Student: A valine beside a proline stands out in one loop of our target, a bacterial mucin-binding protein, because several side chains of an 80-residue minibinder gather around it.

The target sequence is: MNPTDPQTPGAPINPDEPNGPKWPISTNYDKTVNETVSYVDQNGHVVAKQHTDSVNFTRTVVVDNVTGEVITSGAGTTAWTATNGDTTFDAVVSPVVPGSVADKAQTAAVTDLNADSADVNETVTYTKVGSLVPS

The starting binder is: QFLDVELYELEKPDGTTLIQAIILKEENGEPVPALPAYVTLDKNKNITEIIFAAEEEITEEEKKEGKKELTKAIKEYLAQ

The predicted pose of the binder on its target:
């Protein structure tokens, strides 16, 4: 089973048996890792639109079409692969907010992501400052 | 082209400094924000990184002129 299959994840394998065995849920063969970068002041108020990104991983799994069991030892099972070869969240430059300075200019790039990677949740905190005018 | 630079400084706990800079240009006789950037200073106040934060792509010539203006403005600020 893979993302191109016509079977509906989690649906009954036999439509005449609505309480019978079900197709596996899509996270068995299709996973997304998400990035969210939030931009807030020191009180937690939003000062800029958050940045979002994602990378996607797919594989083919063998499914027992009687029991709905995912069989990971079968010859038809493939390794997880990154969609379009994308395994990286690039560094994200913090938006400039007039009268405030971000605590970082950009996020660190996140490389070597895989299907088991946790979501990335970053917070950039802005401090209100007075203007520095060279004289 | 570029008129002036507004600077906003944050000194970090590790002793490095993050400067938020806004390079200004003239538009219809008025100074307007043109090019936002971040400049990192090390503990010795040397510039180690310049990152432009413009939403639009900027030309290589604009980057070159912007770095020149930022370097000048920061050296003047540090000399005070």
């Amino acid at each position: 089973m893979n993302p191109t299959d016509p079977q509906t994840p989690g649906a009954p394998i036999n439509p005449d048996e609505p309480n019978g065995p079900k197709w596996p849920i899509s996270t068995n063969y299709d996973k997304t890792v998400n990035e969210t970068v939030s931009y807030v002041d020191q009180n937690g108020h939003v000062v800029a639109k958050q940045h979002t990104d994602s990378v996607n991983f797919t594989r083919t799994v063998v499914v027992d079409n009687v029991t709905g069991e995912v069989i990971t030892s079968g010859a038809g099972t493939t390794a997880w692969t990154a969609t379009n070869g994308d395994t990286t969240f690039d560094a994200v430059v913090s938006p400039v907010v007039p009268g405030s300075v971000a605590d970082k200019a950009q996020t660190a790039a996140v490389t070597d992501l895989n299907a088991d990677s946790a979501d990335v949740n970053e917070t950039v905190t802005y401090t209100k400052v007075g203007s520095l005018v060279p004289s | 082209q570029f008129l002036d630079v507004e600077l906003y400084e944050l000194e970090k706990p590790d002793g490095t400094t993050l400067i938020q800079a806004i390079i200004l240009k003239e538009e219809n006789g008025e100074p307007v924000p043109a090019l936002p950037a971040y400049v990192t200073l090390d503990k010795n106040k040397n510039i180690t990184e310049i990152i432009f934060a413009a939403e639009e792509e900027i030309t290589e010539e604009e980057k070159k002129e912007g770095k020149k203006e930022l370097t000048k403005a920061i050296k003047e600020y540090l000399a005070q």

Tutor: That valine is the target's V96. All structures and binding outcomes here are computed, not measured. Each step modifies the running best and is compared with it.

Student: Take L7A/F52M. In the binder's first strand, L7 lies against target L132 and shares a backbone hydrogen bond with it; F52, in the fourth, grazes target V93. How would you characterise the outcome?

Tutor: Predicted binding is impaired, so the starting design stays. Both positions keep their partners, but binder Y8 loses target G130. Alanine may cover L132 less well, though either replacement could be responsible.

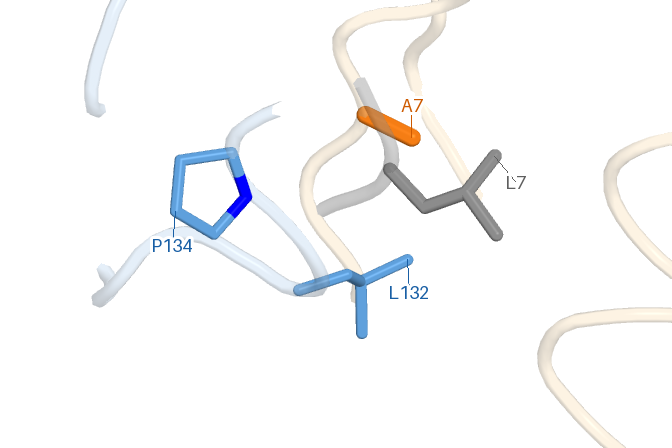
L7A near target L132 and P134, with the old side chain gray, the new one orange and target residues blue. Throughout, dashed lines are the polar contacts of just the one model drawn; the description keeps to bonds found in a majority of the models.

Student: Does L3K/E9G weaken the interaction? In the first strand, L3 has no steady target contact and E9 rests on target L132.

Tutor: No, it is predicted to tighten, and both replacements carry forward. K3 stays clear of the target and G9 only brushes it, while binder L7 gains a hydrogen bond to target S131 and binder I19 reaches L132. Removing glutamate may let the neighbours settle closer, but neither replacement is tested alone.

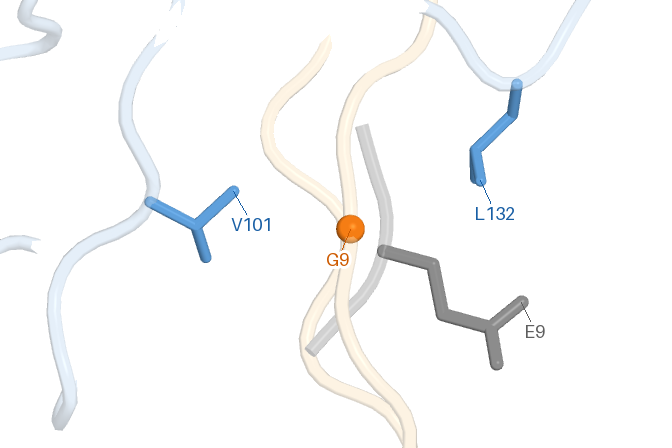
E9G with target V101 and L132.

Student: Is A37E/Q80N stronger, weaker or unchanged? Third-strand A37 skims target V96, and terminal Q80 makes no lasting contact.

Tutor: Much weaker, by prediction, so it is dropped. Neither new residue holds on to the target. The contacts do not explain so large a loss.

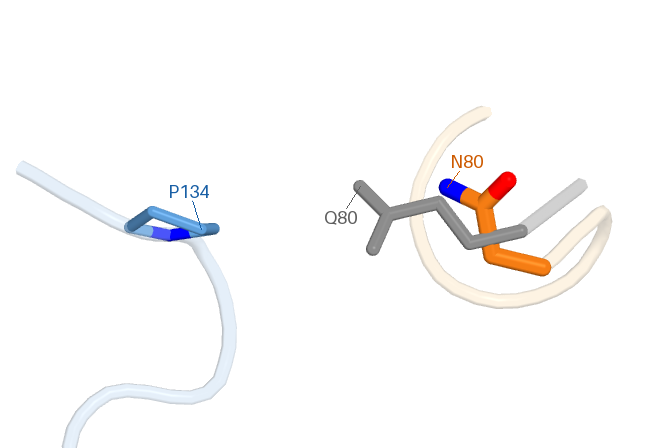
Q80N with target P134.

Student: Is L7V/G9K worse than the running best? L7 bonds to the backbone of target S131 and L132 and touches L132 and V133; G9 lightly meets target V101, V129 and L132.

Tutor: Yes, it is predicted to be worse, and is set aside. V7 loses steady contact, K9 only grazes V101, and binder I19 leaves L132. The pair seems to loosen the first strand's attachment.

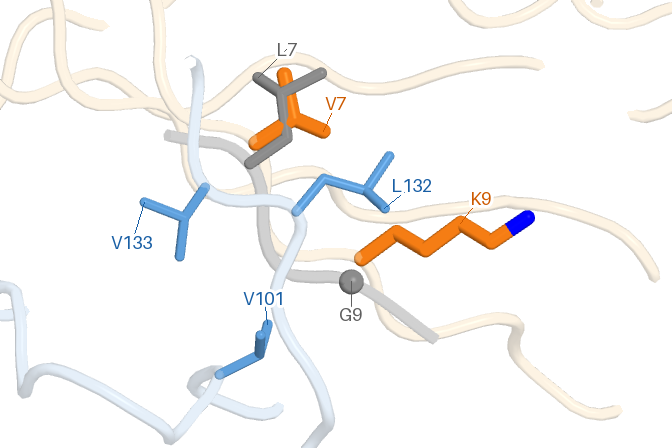
L7V/G9K with target V101, L132 and V133.

Student: How do you rate L18N? This second-strand leucine lies against target K104 and A105.

Tutor: Very harmful to predicted binding, so leucine stays. Asparagine barely reaches target V101, A102 and D103, and binder K12 loses its hydrogen bond to D103. A short polar group probably cannot replace leucine's nonpolar contact with alanine and lysine's carbon chain.

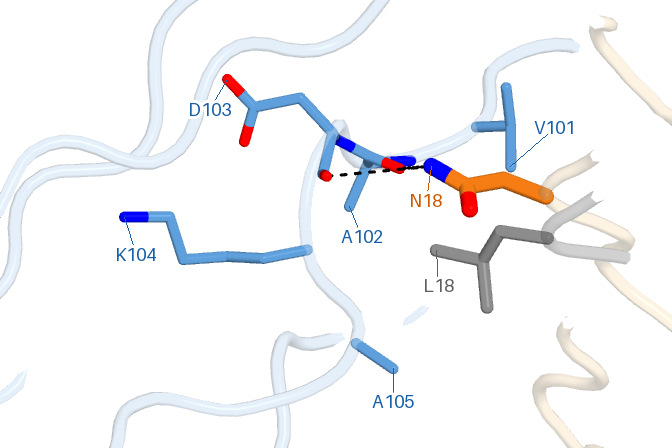
L18N with target V101, A102, D103, K104 and A105.

Student: What about Q20E? Second-strand Q20 touches target V96 and hydrogen-bonds to the backbone of V97 and S100.

Tutor: Predicted binding improves, and E20 joins the running best. It keeps V96 and the V97 bond but loses the S100 bond. Carboxylates can accept hydrogen bonds from backbone NH groups, yet these contacts do not account for the gain.

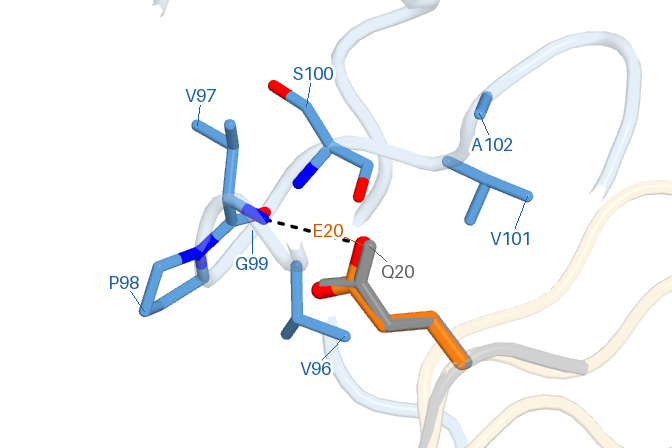
Q20E with the target stretch from V96 to A102.

Student: Does Y38S weaken the interaction? Third-strand Y38 covers target V93, S94, V96, A102 and A105 and hydrogen-bonds to the backbone of S94 and P95.

Tutor: Yes, the predicted weakening is large, and we discard it. Serine just brushes S94, V96 and A105, without those hydrogen bonds. It probably leaves a largely nonpolar patch unfilled, despite binder L10 and E20 gaining contacts nearby.

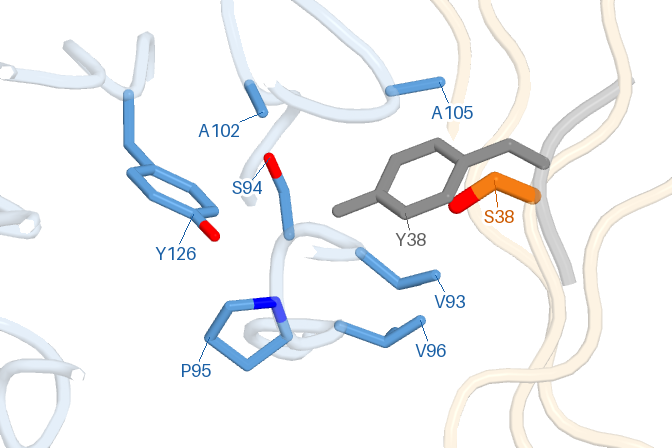
Y38S with target V93, S94, P95, V96, A102, A105 and Y126.

Student: Where does Y38W fall: stronger, weaker or unchanged? It replaces the same tyrosine over target V96 and A102.

Tutor: It is a stronger binder in the predictions and becomes the running best. Tryptophan gives up V93 and the P95 bond, keeps the S94 bond, and extends to target V101 and Y126. Its broader ring likely fills the patch better while still donating a hydrogen bond.

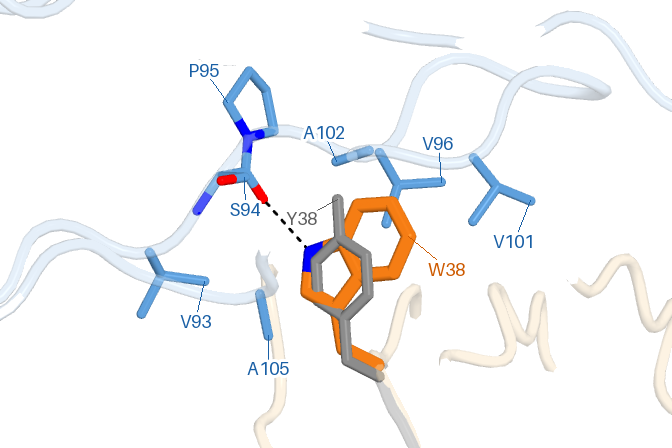
Y38W with target V93, S94, P95, V96, V101, A102 and A105.

Student: Is L7P/I19L worse than that design? L7 has its backbone bond and side-chain contact with target L132, which second-strand I19 grazes.

Tutor: Yes, far worse by prediction, so neither is kept. P7 hardly touches L132, and L19 loses it. Proline lacks a backbone NH and suits strands poorly, which could explain the vanished hydrogen bond, though I19L may contribute.

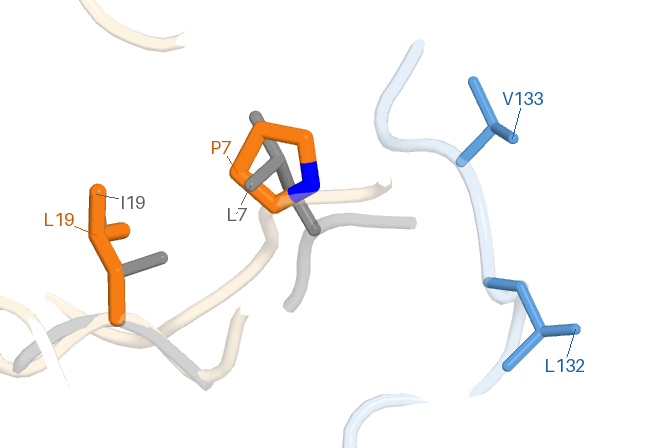
L7P/I19L with target L132 and V133.

Student: How would you rate Y77W? This tyrosine in the binder's helix leans on target L132.

Tutor: Most likely neutral for predicted binding, so Y77 remains. Tryptophan keeps the contact and adds a hydrogen bond to L132's backbone. Either ring seems adequate, and an extra bond need not bring a gain.

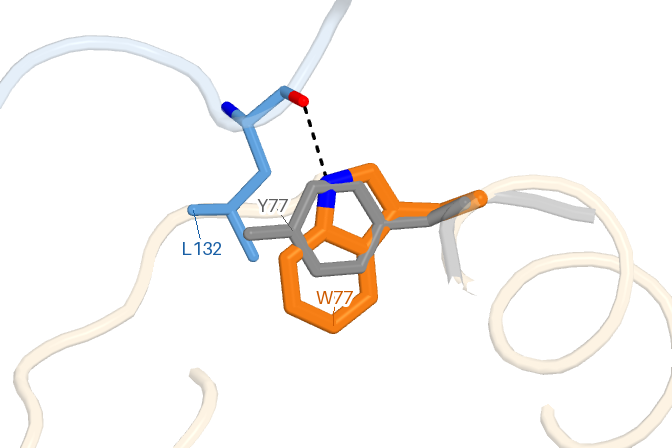
Y77W with target L132.

Student: What is the outcome of L18A? Leucine now touches target V101, K104 and A105.

Tutor: Predicted binding is impaired, and we keep leucine. Alanine merely skims V101, and binder K12 again loses its bond to target D103. New hydrogen bonds elsewhere do not compensate. Together with L18N, this suggests the position needs nonpolar bulk.

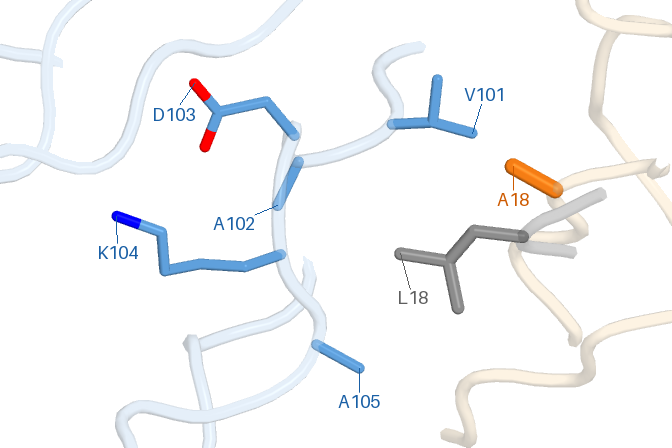
L18A with target V101, A102, D103, K104 and A105.

Student: Does I51F weaken the interaction? Fourth-strand I51 sits against target V93 and Q106.

Tutor: Yes, it is predicted to, so I51 stays. Phenylalanine retains both partners and adds target A105. The contacts do not explain the loss; perhaps the rigid ring fits less comfortably.

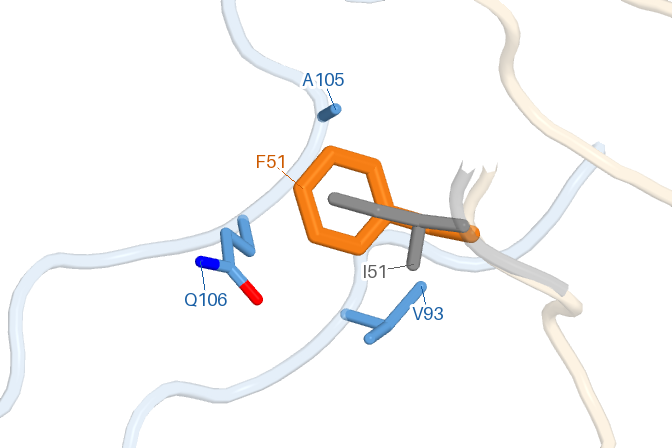
I51F with target V93, A105 and Q106.

Student: Is K12I/E20D stronger, weaker or unchanged? First-strand K12 hydrogen-bonds to target D103's backbone; E20 touches target V96 and bonds to the backbone of V97 and G99.

Tutor: It is predicted to be much weaker and is dropped. No reliable bound arrangement emerges, so there are no new contacts to interpret, and we cannot apportion the loss between the replacements.

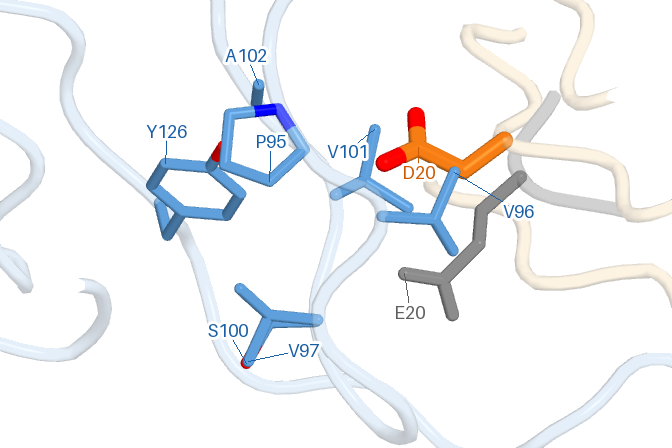
E20D with target P95, V96, V97, S100, V101, A102 and Y126.

Student: Is E20L worse than the running best? It replaces that glutamate beside target V96, V97 and G99.

Tutor: No, it is predicted to be about equivalent, and E20 stays. Leucine touches V96 without the hydrogen bonds, while binder I22 and W38 lose contact with V96. Glutamate's bonds appear dispensable here.

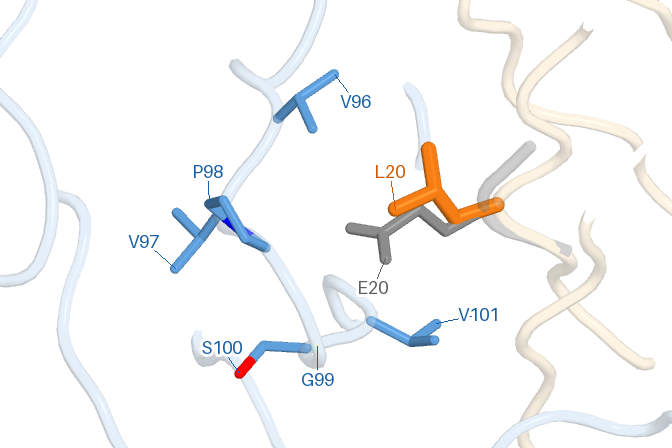
E20L with the target stretch from V96 to V101.

Student: How do you rate E20A, at the same glutamate against the target's V96 loop?

Tutor: Most likely neutral in the predictions, leaving the running best unchanged. Alanine only brushes target V96, S100 and V101. With W38 present, this position seems to need neither charge nor bulk.

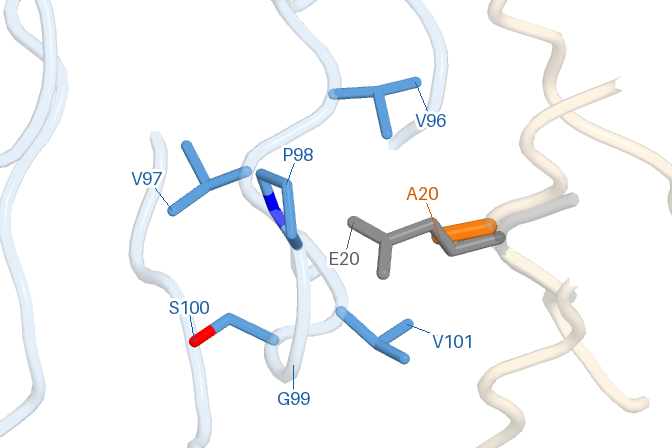
E20A with the target stretch from V96 to V101.

Student: How would you characterise E49N/A53N? Fourth-strand E49 grazes target Q106, and A53, in a loop, lightly touches target V93, S94 and V96.

Tutor: Predicted binding is impaired, so both are discarded. N49 has no steady contact, while N53 settles against V93 and bonds to S94's backbone. Burying a polar amide may cost more than that bond returns, but E49N could also be responsible.

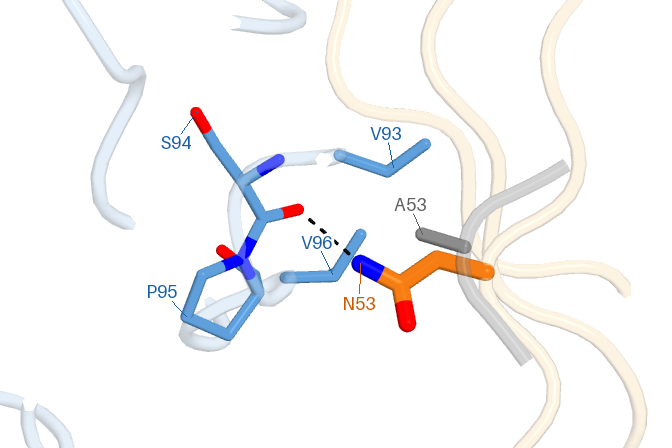
A53N with target V93, S94, P95 and V96.

Student: Does L7M weaken the interaction? L7 still rests on target L132, with their backbones hydrogen-bonded.

Tutor: No, predicted binding is essentially unaffected, and L7 stays. Methionine preserves both interactions, probably because it offers similar nonpolar reach and leaves the strand backbone intact.

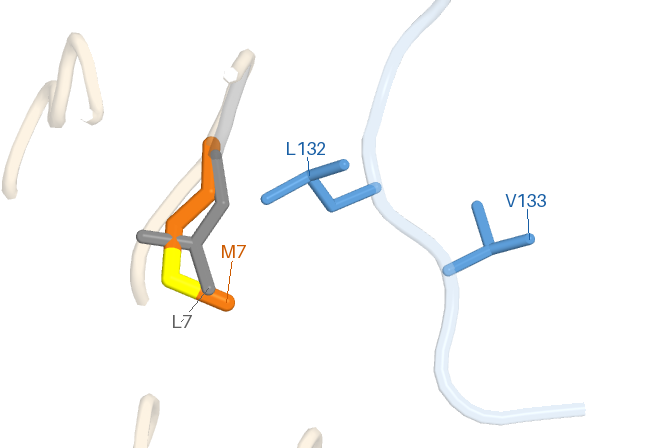
L7M with target L132 and V133.

Student: Which way does W38R go, if it changes anything? Tryptophan bonds to target S94 and covers S94, V96, V101, A102, A105 and Y126.

Tutor: Toward much weaker predicted binding, so W38 remains. The complex has no dependable modelled arrangement. Arginine is large, but its charge probably suits this nonpolar patch poorly. With the serine result, that suggests a need for aromatic bulk.

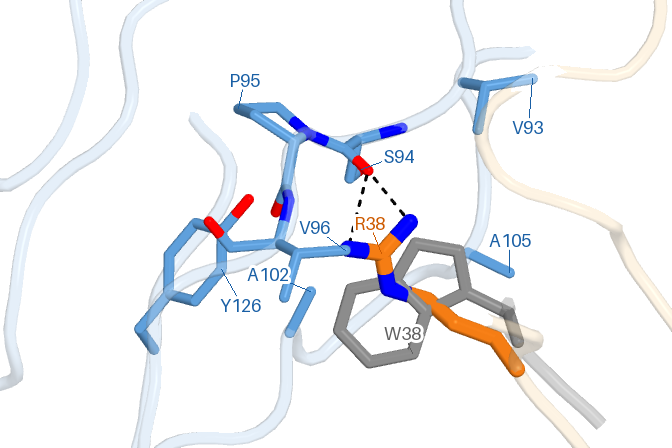
W38R with target V93, S94, P95, V96, A102, A105 and Y126.

Student: Is K12L worse than the running best? The lysine hydrogen-bonds to the backbone of target D103.

Tutor: No, the two are predicted to be about equivalent, so K12 stays. Leucine rests against D103 instead, suggesting that neither the charge nor the hydrogen bond is essential.

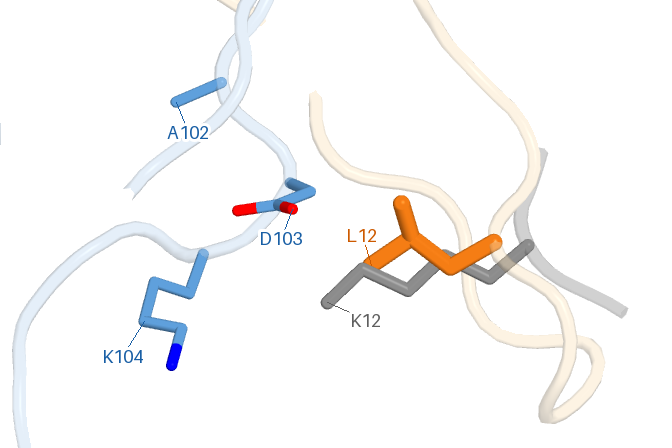
K12L with target A102, D103 and K104.

Student: Which design is best overall?

Tutor: The one carrying L3K/E9G/Q20E/Y38W. It is predicted to bind far better than the start, with a confidently modelled interface.

Its sequence is: QFKDVELYGLEKPDGTTLIEAIILKEENGEPVPALPAWVTLDKNKNITEIIFAAEEEITEEEKKEGKKELTKAIKEYLAQ

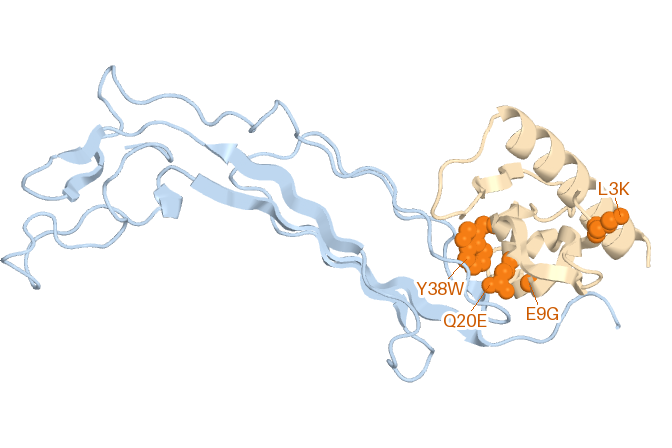
The whole final complex, with the target pale blue, the binder pale orange and side chains that differ from the start as orange spheres.

Student: What does this target want from a binder?

Tutor: The predictions favor a large aromatic at binder position 38, tryptophan above tyrosine, covering the patch around target V96, V101, A102 and Y126 and bonding to S94. They favor leucine at binder position 18, against target K104 and A105, and isoleucine over phenylalanine at 51, beside target V93 and Q106. At target L132, they favor an intact backbone bond from binder position 7, with leucine or methionine there, and accept tyrosine or tryptophan at 77.

Binder positions 12 and 20 are more forgiving: leucine can replace K12, and although glutamate beats glutamine at 20, leucine and alanine do about as well as glutamate once W38 is present. Glycine at 9 is favored only as part of a pair with K3.

The predictions argue against serine or arginine at binder position 38 and short side chains at 18. Proline at 7, glutamate at 37 and aspartate at 20 also call for caution, though each appears only alongside another replacement. Above all, they favor well-fitted nonpolar coverage over simply adding hydrogen bonds.